User: My target is the transcriptional regulator AbiEi, the antitoxin of a type IV toxin-antitoxin system.

Target: MQKVEGLRSKLRKGRAYRREDLAQWSTSIDRHLSQLVEEGILKKLAQGLYYVPKPSAFGPTPPDENEVIKTYLKGDDFLVVSPNYYNSLGLGATQLYNRKRIYNHKKHEDVKLGNKVYEFRRKPKFPKKLSREYLVVDLLNNLKYLAEDEQMILENLQKNIDTFEAKTLQANAQRYGTIRTKKILQQMR

Starting minibinder: MSLLDSLKELARIGKENGLSREEIIEKGEEIAKEFLAKKYGVDPKTYTLTKEEKKLFLAYWDYYIE

The predicted pose of the binder on its target:
Amino acid sequence: MQKVEGLRSKLRKGRAYRREDLAQWSTSIDRHLSQLVEEGILKKLAQGLYYVPKPSAFGPTPPDENEVIKTYLKGDDFLVVSPNYYNSLGLGATQLYNRKRIYNHKKHEDVKLGNKVYEFRRKPKFPKKLSREYLVVDLLNNLKYLAEDEQMILENLQKNIDTFEAKTLQANAQRYGTIRTKKILQQMR
Amino acid sequence: MSLLDSLKELARIGKENGLSREEIIEKGEEIAKEFLAKKYGVDPKTYTLTKEEKKLFLAYWDYYIE
């Protein structure tokens, strides 16, 4: 009891924690984590990853996605991209995907964290935040792996190319685009 | 039926009927409004979600429904 109270006092509502970081505060870490999960103080998101829910108007809060990813990666240098974001470009992408892609510098793997599957993809470069122009480049980089009509998307992009900021699109294509993506966008000039 | 069950059913039916993500979420906000009005003992027809409640609802939706 007294030893688990020491661990409990370190936990903050709404935060995620790794087992290895929590182990510094407990000599019986696995027993204490099991107890706190059973008590509802913690929710297990994956092996070695836990979340402290906090009350809200709708019930206990879900984990904040960035907090979970930051804790899992031990860093905040990542970009969350969902193929569902391509739908917002108005190019005919309509598929709903139940996975999220996380560009980062550390991990290349698919893993379930909580109730979501995350596709961690190690990349040397990605922007700090999304833009329409980056999303077009990312869409084109990944087009052959998507369950979309490639020809229709390319035709719609050609028709709508002027709705994107030309200099920004070119900069994103040069910095983040594949060779094929660069050629496609150059031909649409 | 729980709030979460209601939202999941809405998402399923909305997809079957061809509603956009935004249309489905808008209907989900109505369900959330009715849930909170009942919880607070006020008339659902006059209750409106605060900005903070909408933000929380979207977090719930993004995690549990999507």
């Amino acid at each position: 009891m007294q030893k688990v109270e020491g661990l409990r006092s370190k936990l903050r509502k709404g935060r995620a924690y790794r087992r290895e970081d929590l182990a510094q505060w407990s000599t019986s870490i696995d027993r204490h984590l099991s107890q706190l999960v059973e008590e509802g103080i913690l929710k297990k998101l994956a092996q070695g990853l836990y979340y402290v829910p906090k009350p809200s108007a709708f019930g206990p809060t879900p984990p904040d996605e960035n907090e979970v990813i930051k804790t899992y990666l031990k860093g905040d240098d990542f970009l969350v991209v969902s193929p569902n974001y391509y739908n917002s470009l108005g190019l005919g992408a309509t598929q709903l995907y139940n996975r999220k892609r996380i560009y980062n510098h550390k991990k290349h793997e698919d893993v379930k964290l909580g109730n979501k599957v995350y596709e961690f993809r190690r990349k040397p470069k990605f922007p700090k935040k999304l833009s329409r122009e980056y999303l077009v480049v990312d869409l084109l980089n990944n087009l052959k792996y998507l369950a979309e009509d490639e020809q229709m998307i390319l035709e719609n992009l050609q028709k709508n190319i002027d709705t994107f900021e030309a200099k920004t699109l070119q900069a994103n294509a040069q910095r983040y685009g594949t060779i094929r993506t660069k050629k496609i966008l150059q031909q649409m000039r | 039926m729980s709030l979460l069950d209601s939202l999941k059913e809405l998402a399923r039916i909305g997809k079957e009927n061809g509603l956009s993500r935004e249309e489905i979420i808008e209907k989900g906000e109505e369900i959330a409004k009715e849930f909170l009005a009942k919880k607070y003992g006020v008339d659902p027809k006059t209750y409106t979600l605060t900005k903070e409640e909408k933000k929380l609802f979207l977090a719930y939706w993004d995690y549990y429904i999507e």

Where does the binder sit?

Expert: Mainly on the target loop from Ser56 to Pro63, reaching Asn115 and Lys116 as well. All three binder helices contribute side chains around target Phe58. Every structure and outcome here is computed, with no measured affinity behind it.

User: What does L56N+F57L+Y64M do to the binder?

Expert: In helix 3, Leu56 touches target Ser56 and Phe58, Phe57 meets target Phe58, and Tyr64 rests on target Pro62. Computed binding goes down sharply, leaving no reliable placement. Thinning the hydrophobic cover over the loop may be responsible.

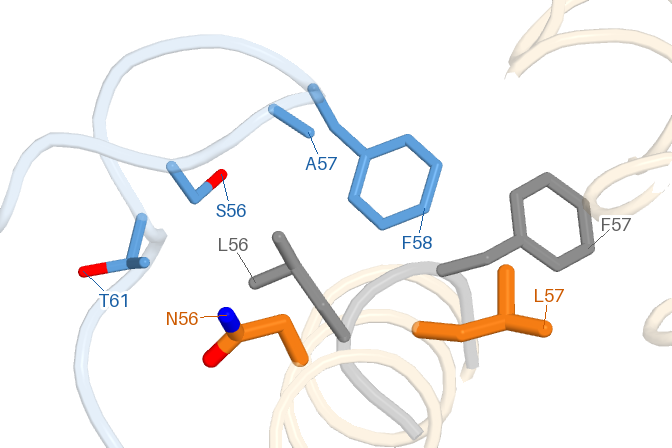
L56N and F57L near target Ser56, Phe58 and Thr61, with old side chains gray, new ones orange and target residues blue. Dashes in these pictures mark polar contacts in a single prediction; the discussion ignores those that don't recur across predictions.

User: And D5E+A32L?

Expert: Asp5 in helix 1 has no stable target contact; Ala32 in helix 2 touches target Phe58. Computed binding goes down. Leu32 still meets that ring, but binder Tyr60 loses its hydrogen bonds to the target backbone, perhaps because the added bulk shifts the loop.

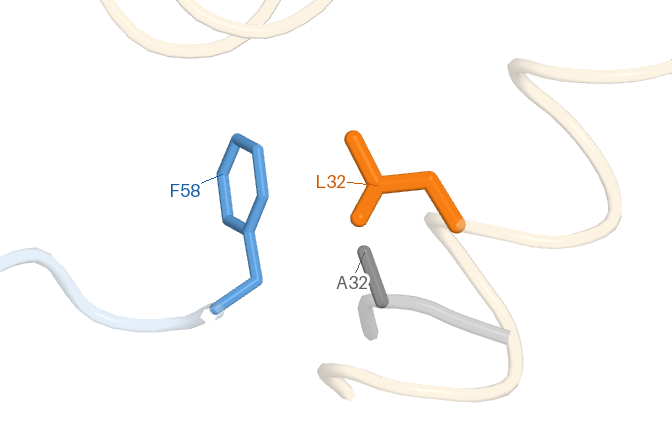
A32L beside target Phe58.

User: What about Y60D+Y63E?

Expert: In helix 3, Tyr60 lies against target Phe58, Thr61 and Pro62 and hydrogen-bonds to the backbone of target Gly59 and Pro60. Tyr63 contacts target Pro62, Pro63 and Asn115. Computed binding goes far down, with no dependable pose. Carboxylates probably substitute poorly for rings lying against prolines.

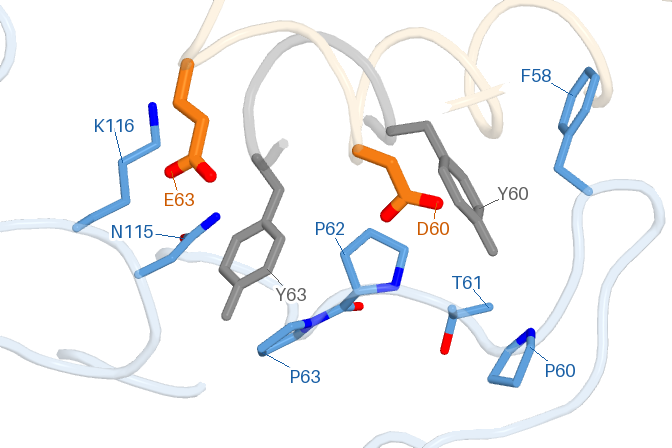
Y60D+Y63E overlaid on the earlier pose, near target Phe58, Pro62 and Asn115.

User: How does A32Y+E53F fare?

Expert: Ala32 sits against target Phe58, which Glu53 in helix 3 only grazes. Computed binding goes down steeply, and the placement is uncertain. As with leucine, position 32 may lack room, though neither variant isolates it.

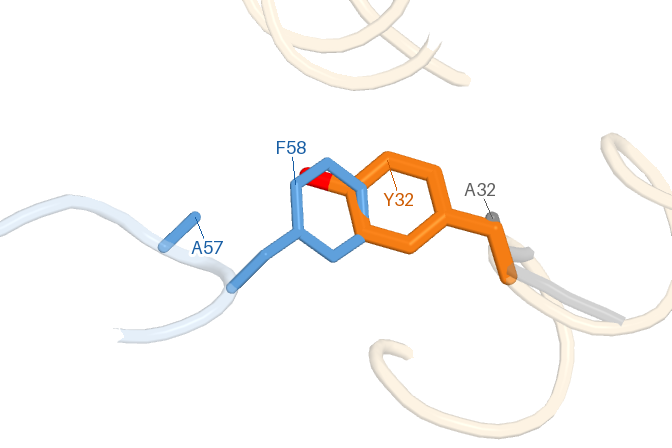
A32Y overlaid on the earlier pose, by target Ala57 and Phe58.

User: And L3I+L36W?

Expert: Leu3 in helix 1 touches target Phe58; Leu36 in helix 2 touches target Ala57 and Phe58. Computed binding goes down a long way, and no convincing complex emerges. Tryptophan may crowd the pocket.

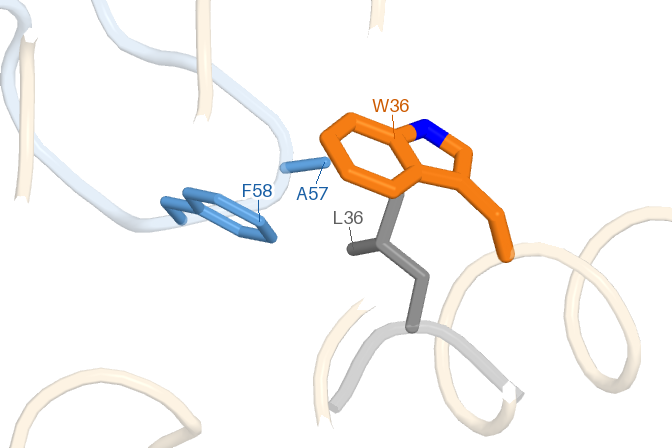
L36W beside target Ala57 and Phe58.

User: What happens with Y40S+L56I+Y60E?

Expert: Tyr40 in helix 2 brushes target Ala57, while Leu56 and Tyr60 both contact target Phe58. This variant sends computed binding far down, without a trustworthy pose. Again, a charge at 60 plausibly suits the nonpolar surface badly.

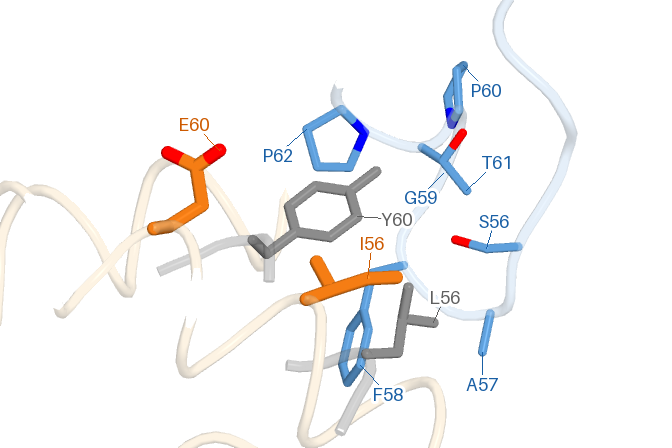
Y60E and L56I overlaid on the earlier pose, along target Ser56 to Pro62.

User: And K15R+Y60F?

Expert: Lys15 in helix 1 grazes target Leu96; Tyr60 both covers the loop and hydrogen-bonds to it. Computed binding goes up, so this replaces the start as the running best. Phe60 packs along target Phe58 through Pro62 without those bonds, while Arg15 has no persistent contact. Burying a hydroxyl may cost more than its bonds repay, though the two substitutions aren't separated.

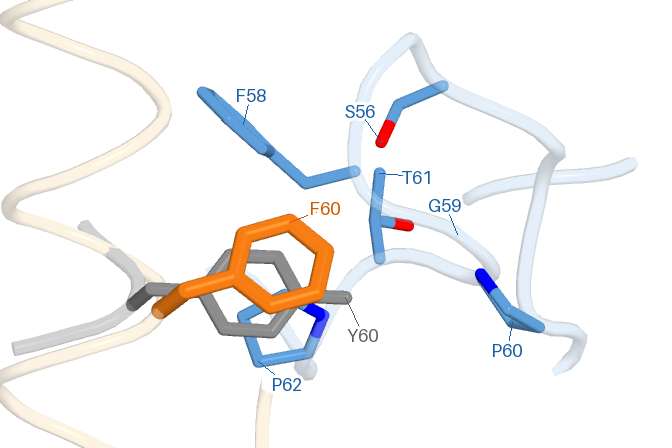
Y60F beside target Phe58 through Pro62.

User: From there, what does L36R+D62N do?

Expert: Leu36 contacts target Ala57 and Phe58, and the backbone of Asp62 in helix 3 hydrogen-bonds to target Lys116. Computed binding goes down sharply. Arg36 keeps the packing and bonds to target Ala57's backbone, but binder Lys39 loses its bond there, and Asn62 only skims target Lys100 and Lys116. Charge beside the hydrophobic pocket may be costly.

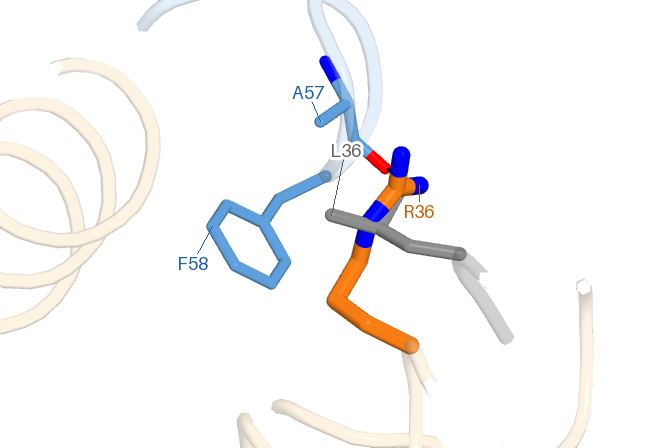
L36R near target Ala57 and Phe58.

User: How about L3I+F60Y?

Expert: Leu3 meets target Phe58, and Phe60 spans target Phe58 through Pro62. Here computed binding goes down. Ile3 keeps its contact, but Tyr60 reaches only target Phe58, suggesting that the hydroxyl hinders the ring from lying along the loop.

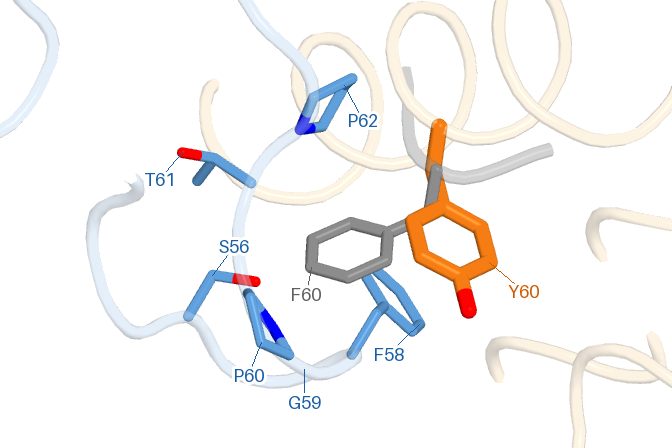
F60Y beside target Phe58 through Pro62.

User: And L36H+L56I?

Expert: Both leucines flank target Phe58. Computed binding goes far down, with no reliable arrangement. Histidine is more polar and isoleucine branches nearer the backbone, so either could spoil the fit.

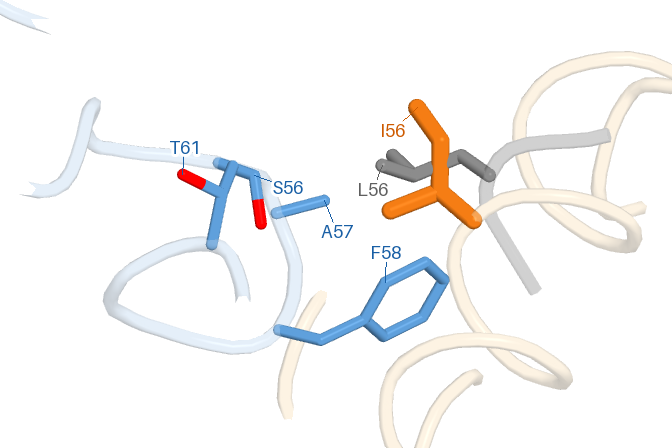
L56I near target Ser56, Phe58 and Thr61.

User: What does L3Y+E66D give?

Expert: Leu3 touches target Phe58, and the terminal Glu66 now just brushes target Lys116. Computed binding goes up, making this the running best. Tyr3 keeps the pocket contact and Asp66's backbone bonds to target Lys116, although binder Tyr64 leaves target Pro62. Aromatic packing, a better-seated terminus or both could explain it.

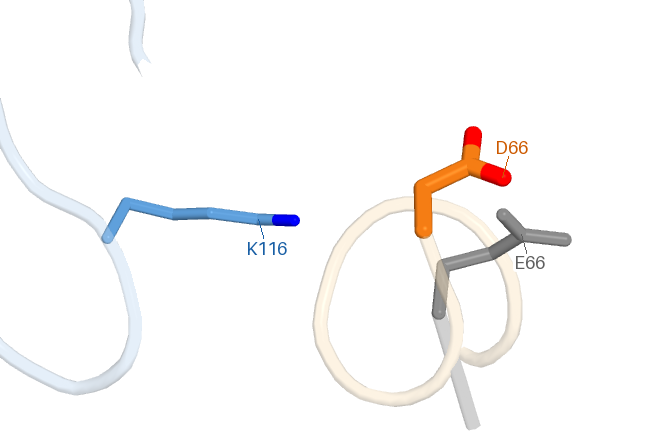
E66D beside target Lys116.

User: And R12K+L19F+A59L?

Expert: Arg12 in helix 1 and Leu19 in the following loop lack stable target contacts; Ala59 in helix 3 grazes target Pro62. Computed binding goes up, and all three join the running best. Leu59 packs against target Thr61 and Pro62, while Lys12 and Phe19 skim target Leu96 and Asn87, respectively. Binder Arg15 now engages target Asn87 and Gln95, and binder Arg21 reaches target Tyr85. Fuller loop coverage and this second patch probably help.

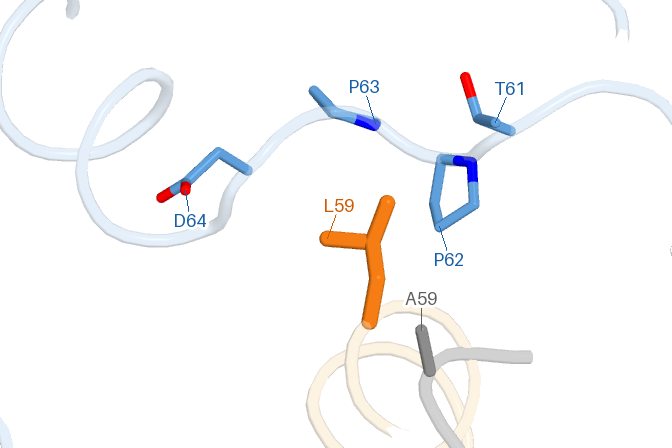
A59L near target Thr61 through Asp64.

User: What about K12I+L56T?

Expert: Lys12 skims target Leu96; Leu56 contacts target Ser56 and Phe58. Computed binding stays about level, so the running best stands. Ile12 packs against target Leu96, while Thr56 retains only target Phe58. The gain and loss may cancel.

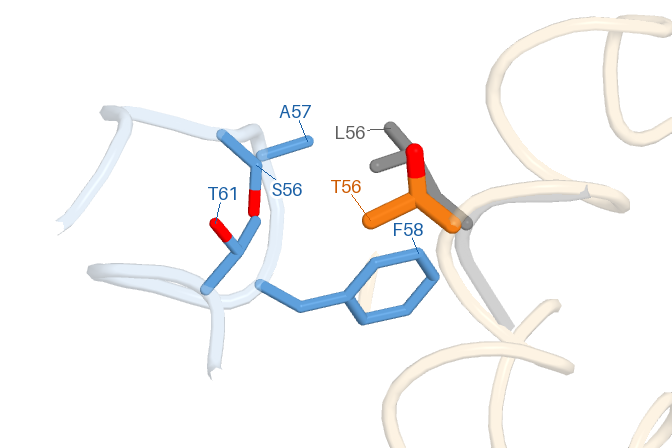
L56T near target Ser56, Phe58 and Thr61.

User: And E16K+F60Y?

Expert: Glu16 in helix 1 has no lasting contact; Phe60 covers target Phe58 and Pro60 through Pro62. Computed binding goes down steeply. Lys16 stays unengaged, and Tyr60 adds hydrogen bonds to the loop, but binder Leu59 loses target Thr61 and binder Tyr63 loses its bond to target Lys116. The hydroxyl may disturb its neighbors, though the charge reversal could also matter.

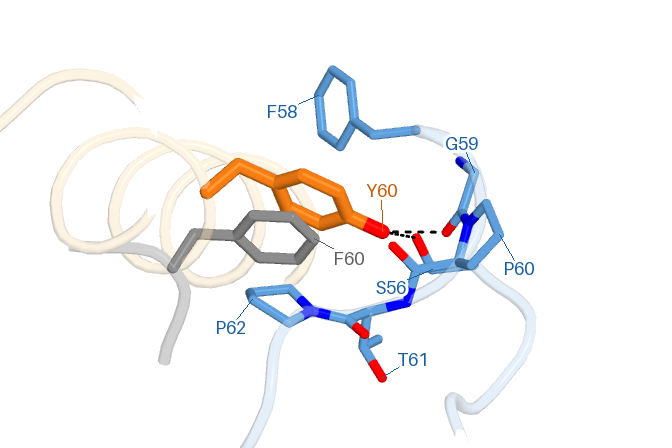
F60Y near target Ser56 and Phe58 through Pro62.

User: How does R15M+F19H+D62Y fare?

Expert: Arg15 now hydrogen-bonds to the backbone of target Asn84 and Gln95 and lies against target Asn87, Thr94 and Leu96. Phe19 brushes target Asn87, and Asp62's backbone bonds to target Lys100. Computed binding goes far down. Met15 retains only target Leu96, His19 disengages, and Tyr62 merely grazes target Lys116. Methionine cannot donate arginine's hydrogen bonds, which likely contributes.

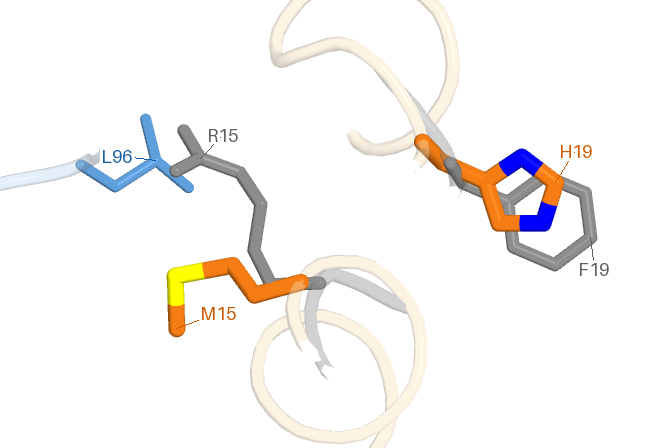
R15M and F19H near target Leu96, with the old binder overlaid on the new pose.

User: And F35A+D62S?

Expert: Phe35 in helix 2 contacts target Phe58; Asp62 bonds to target Lys100. With this pair, computed binding goes down. Ser62 preserves the backbone bond, but neither Ala35 nor binder Phe57 now holds target Phe58, which points to an opened pocket.

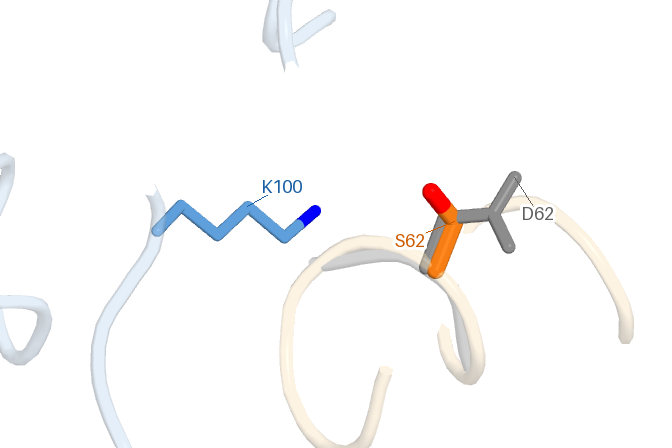
D62S beside target Lys100.

User: What about L59Y+D66H?

Expert: Leu59 rests on target Thr61 and Pro62, and Asp66's backbone now bonds to target Ser82 and Asn84. Computed binding goes down sharply. Tyr59 bonds to the backbone of target Pro62 and Pro63, and His66 to target Lys116, but binder Arg15 loses target Asn87, Gln95 and Leu96. The new bonds may draw the binder off the second patch.

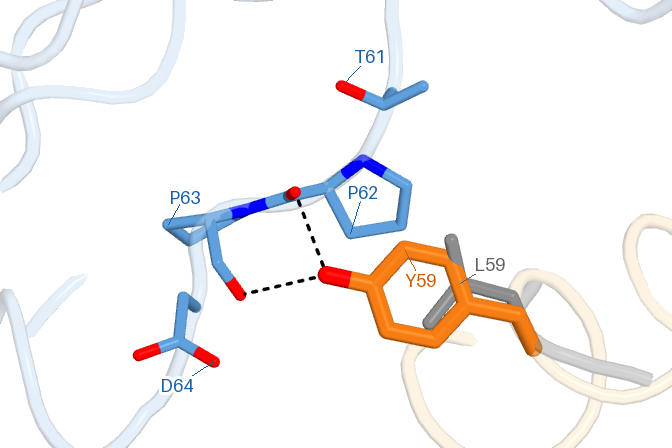
L59Y near target Thr61 through Asp64, with the old binder overlaid on the new pose.

User: Which design comes out best overall?

Expert: The one carrying L3Y+R12K+K15R+L19F+A59L+Y60F+E66D. Computed binding goes far up from the start, and the interface is confidently predicted.

Sequence: MSYLDSLKELAKIGRENGFSREEIIEKGEEIAKEFLAKKYGVDPKTYTLTKEEKKLFLLFWDYYID

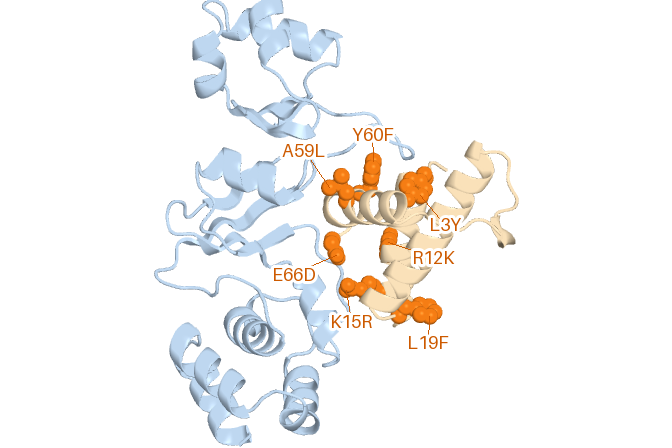
The final complex, with the target pale blue, the binder pale orange and substituted side chains as orange spheres.

User: What does this target want from a binder?

Expert: The predictions favor a hydrophobic pocket around target Phe58, built from binder aromatics at 3, 35 and 57, a small Ala32, and leucines at 36 and 56, though Thr56 is tolerated alongside K12I. Along the target's proline-rich stretch, they favor binder Leu59, Phe60, Tyr63 and Tyr64.

A more polar patch uses binder Arg15 against the backbone of target Asn84 and Gln95, with binder Arg21 and Glu22 bonding to target Ser88. Binder positions 62 and 66 bond through their backbones.

Since the substitutions come in groups, individual preferences remain inferences. The predictions argue against bulk at binder position 32, a missing ring at 35, large or polar residues at 36 and acids at 60 or 63. They also caution against adding hydrogen bonds at the expense of existing packing.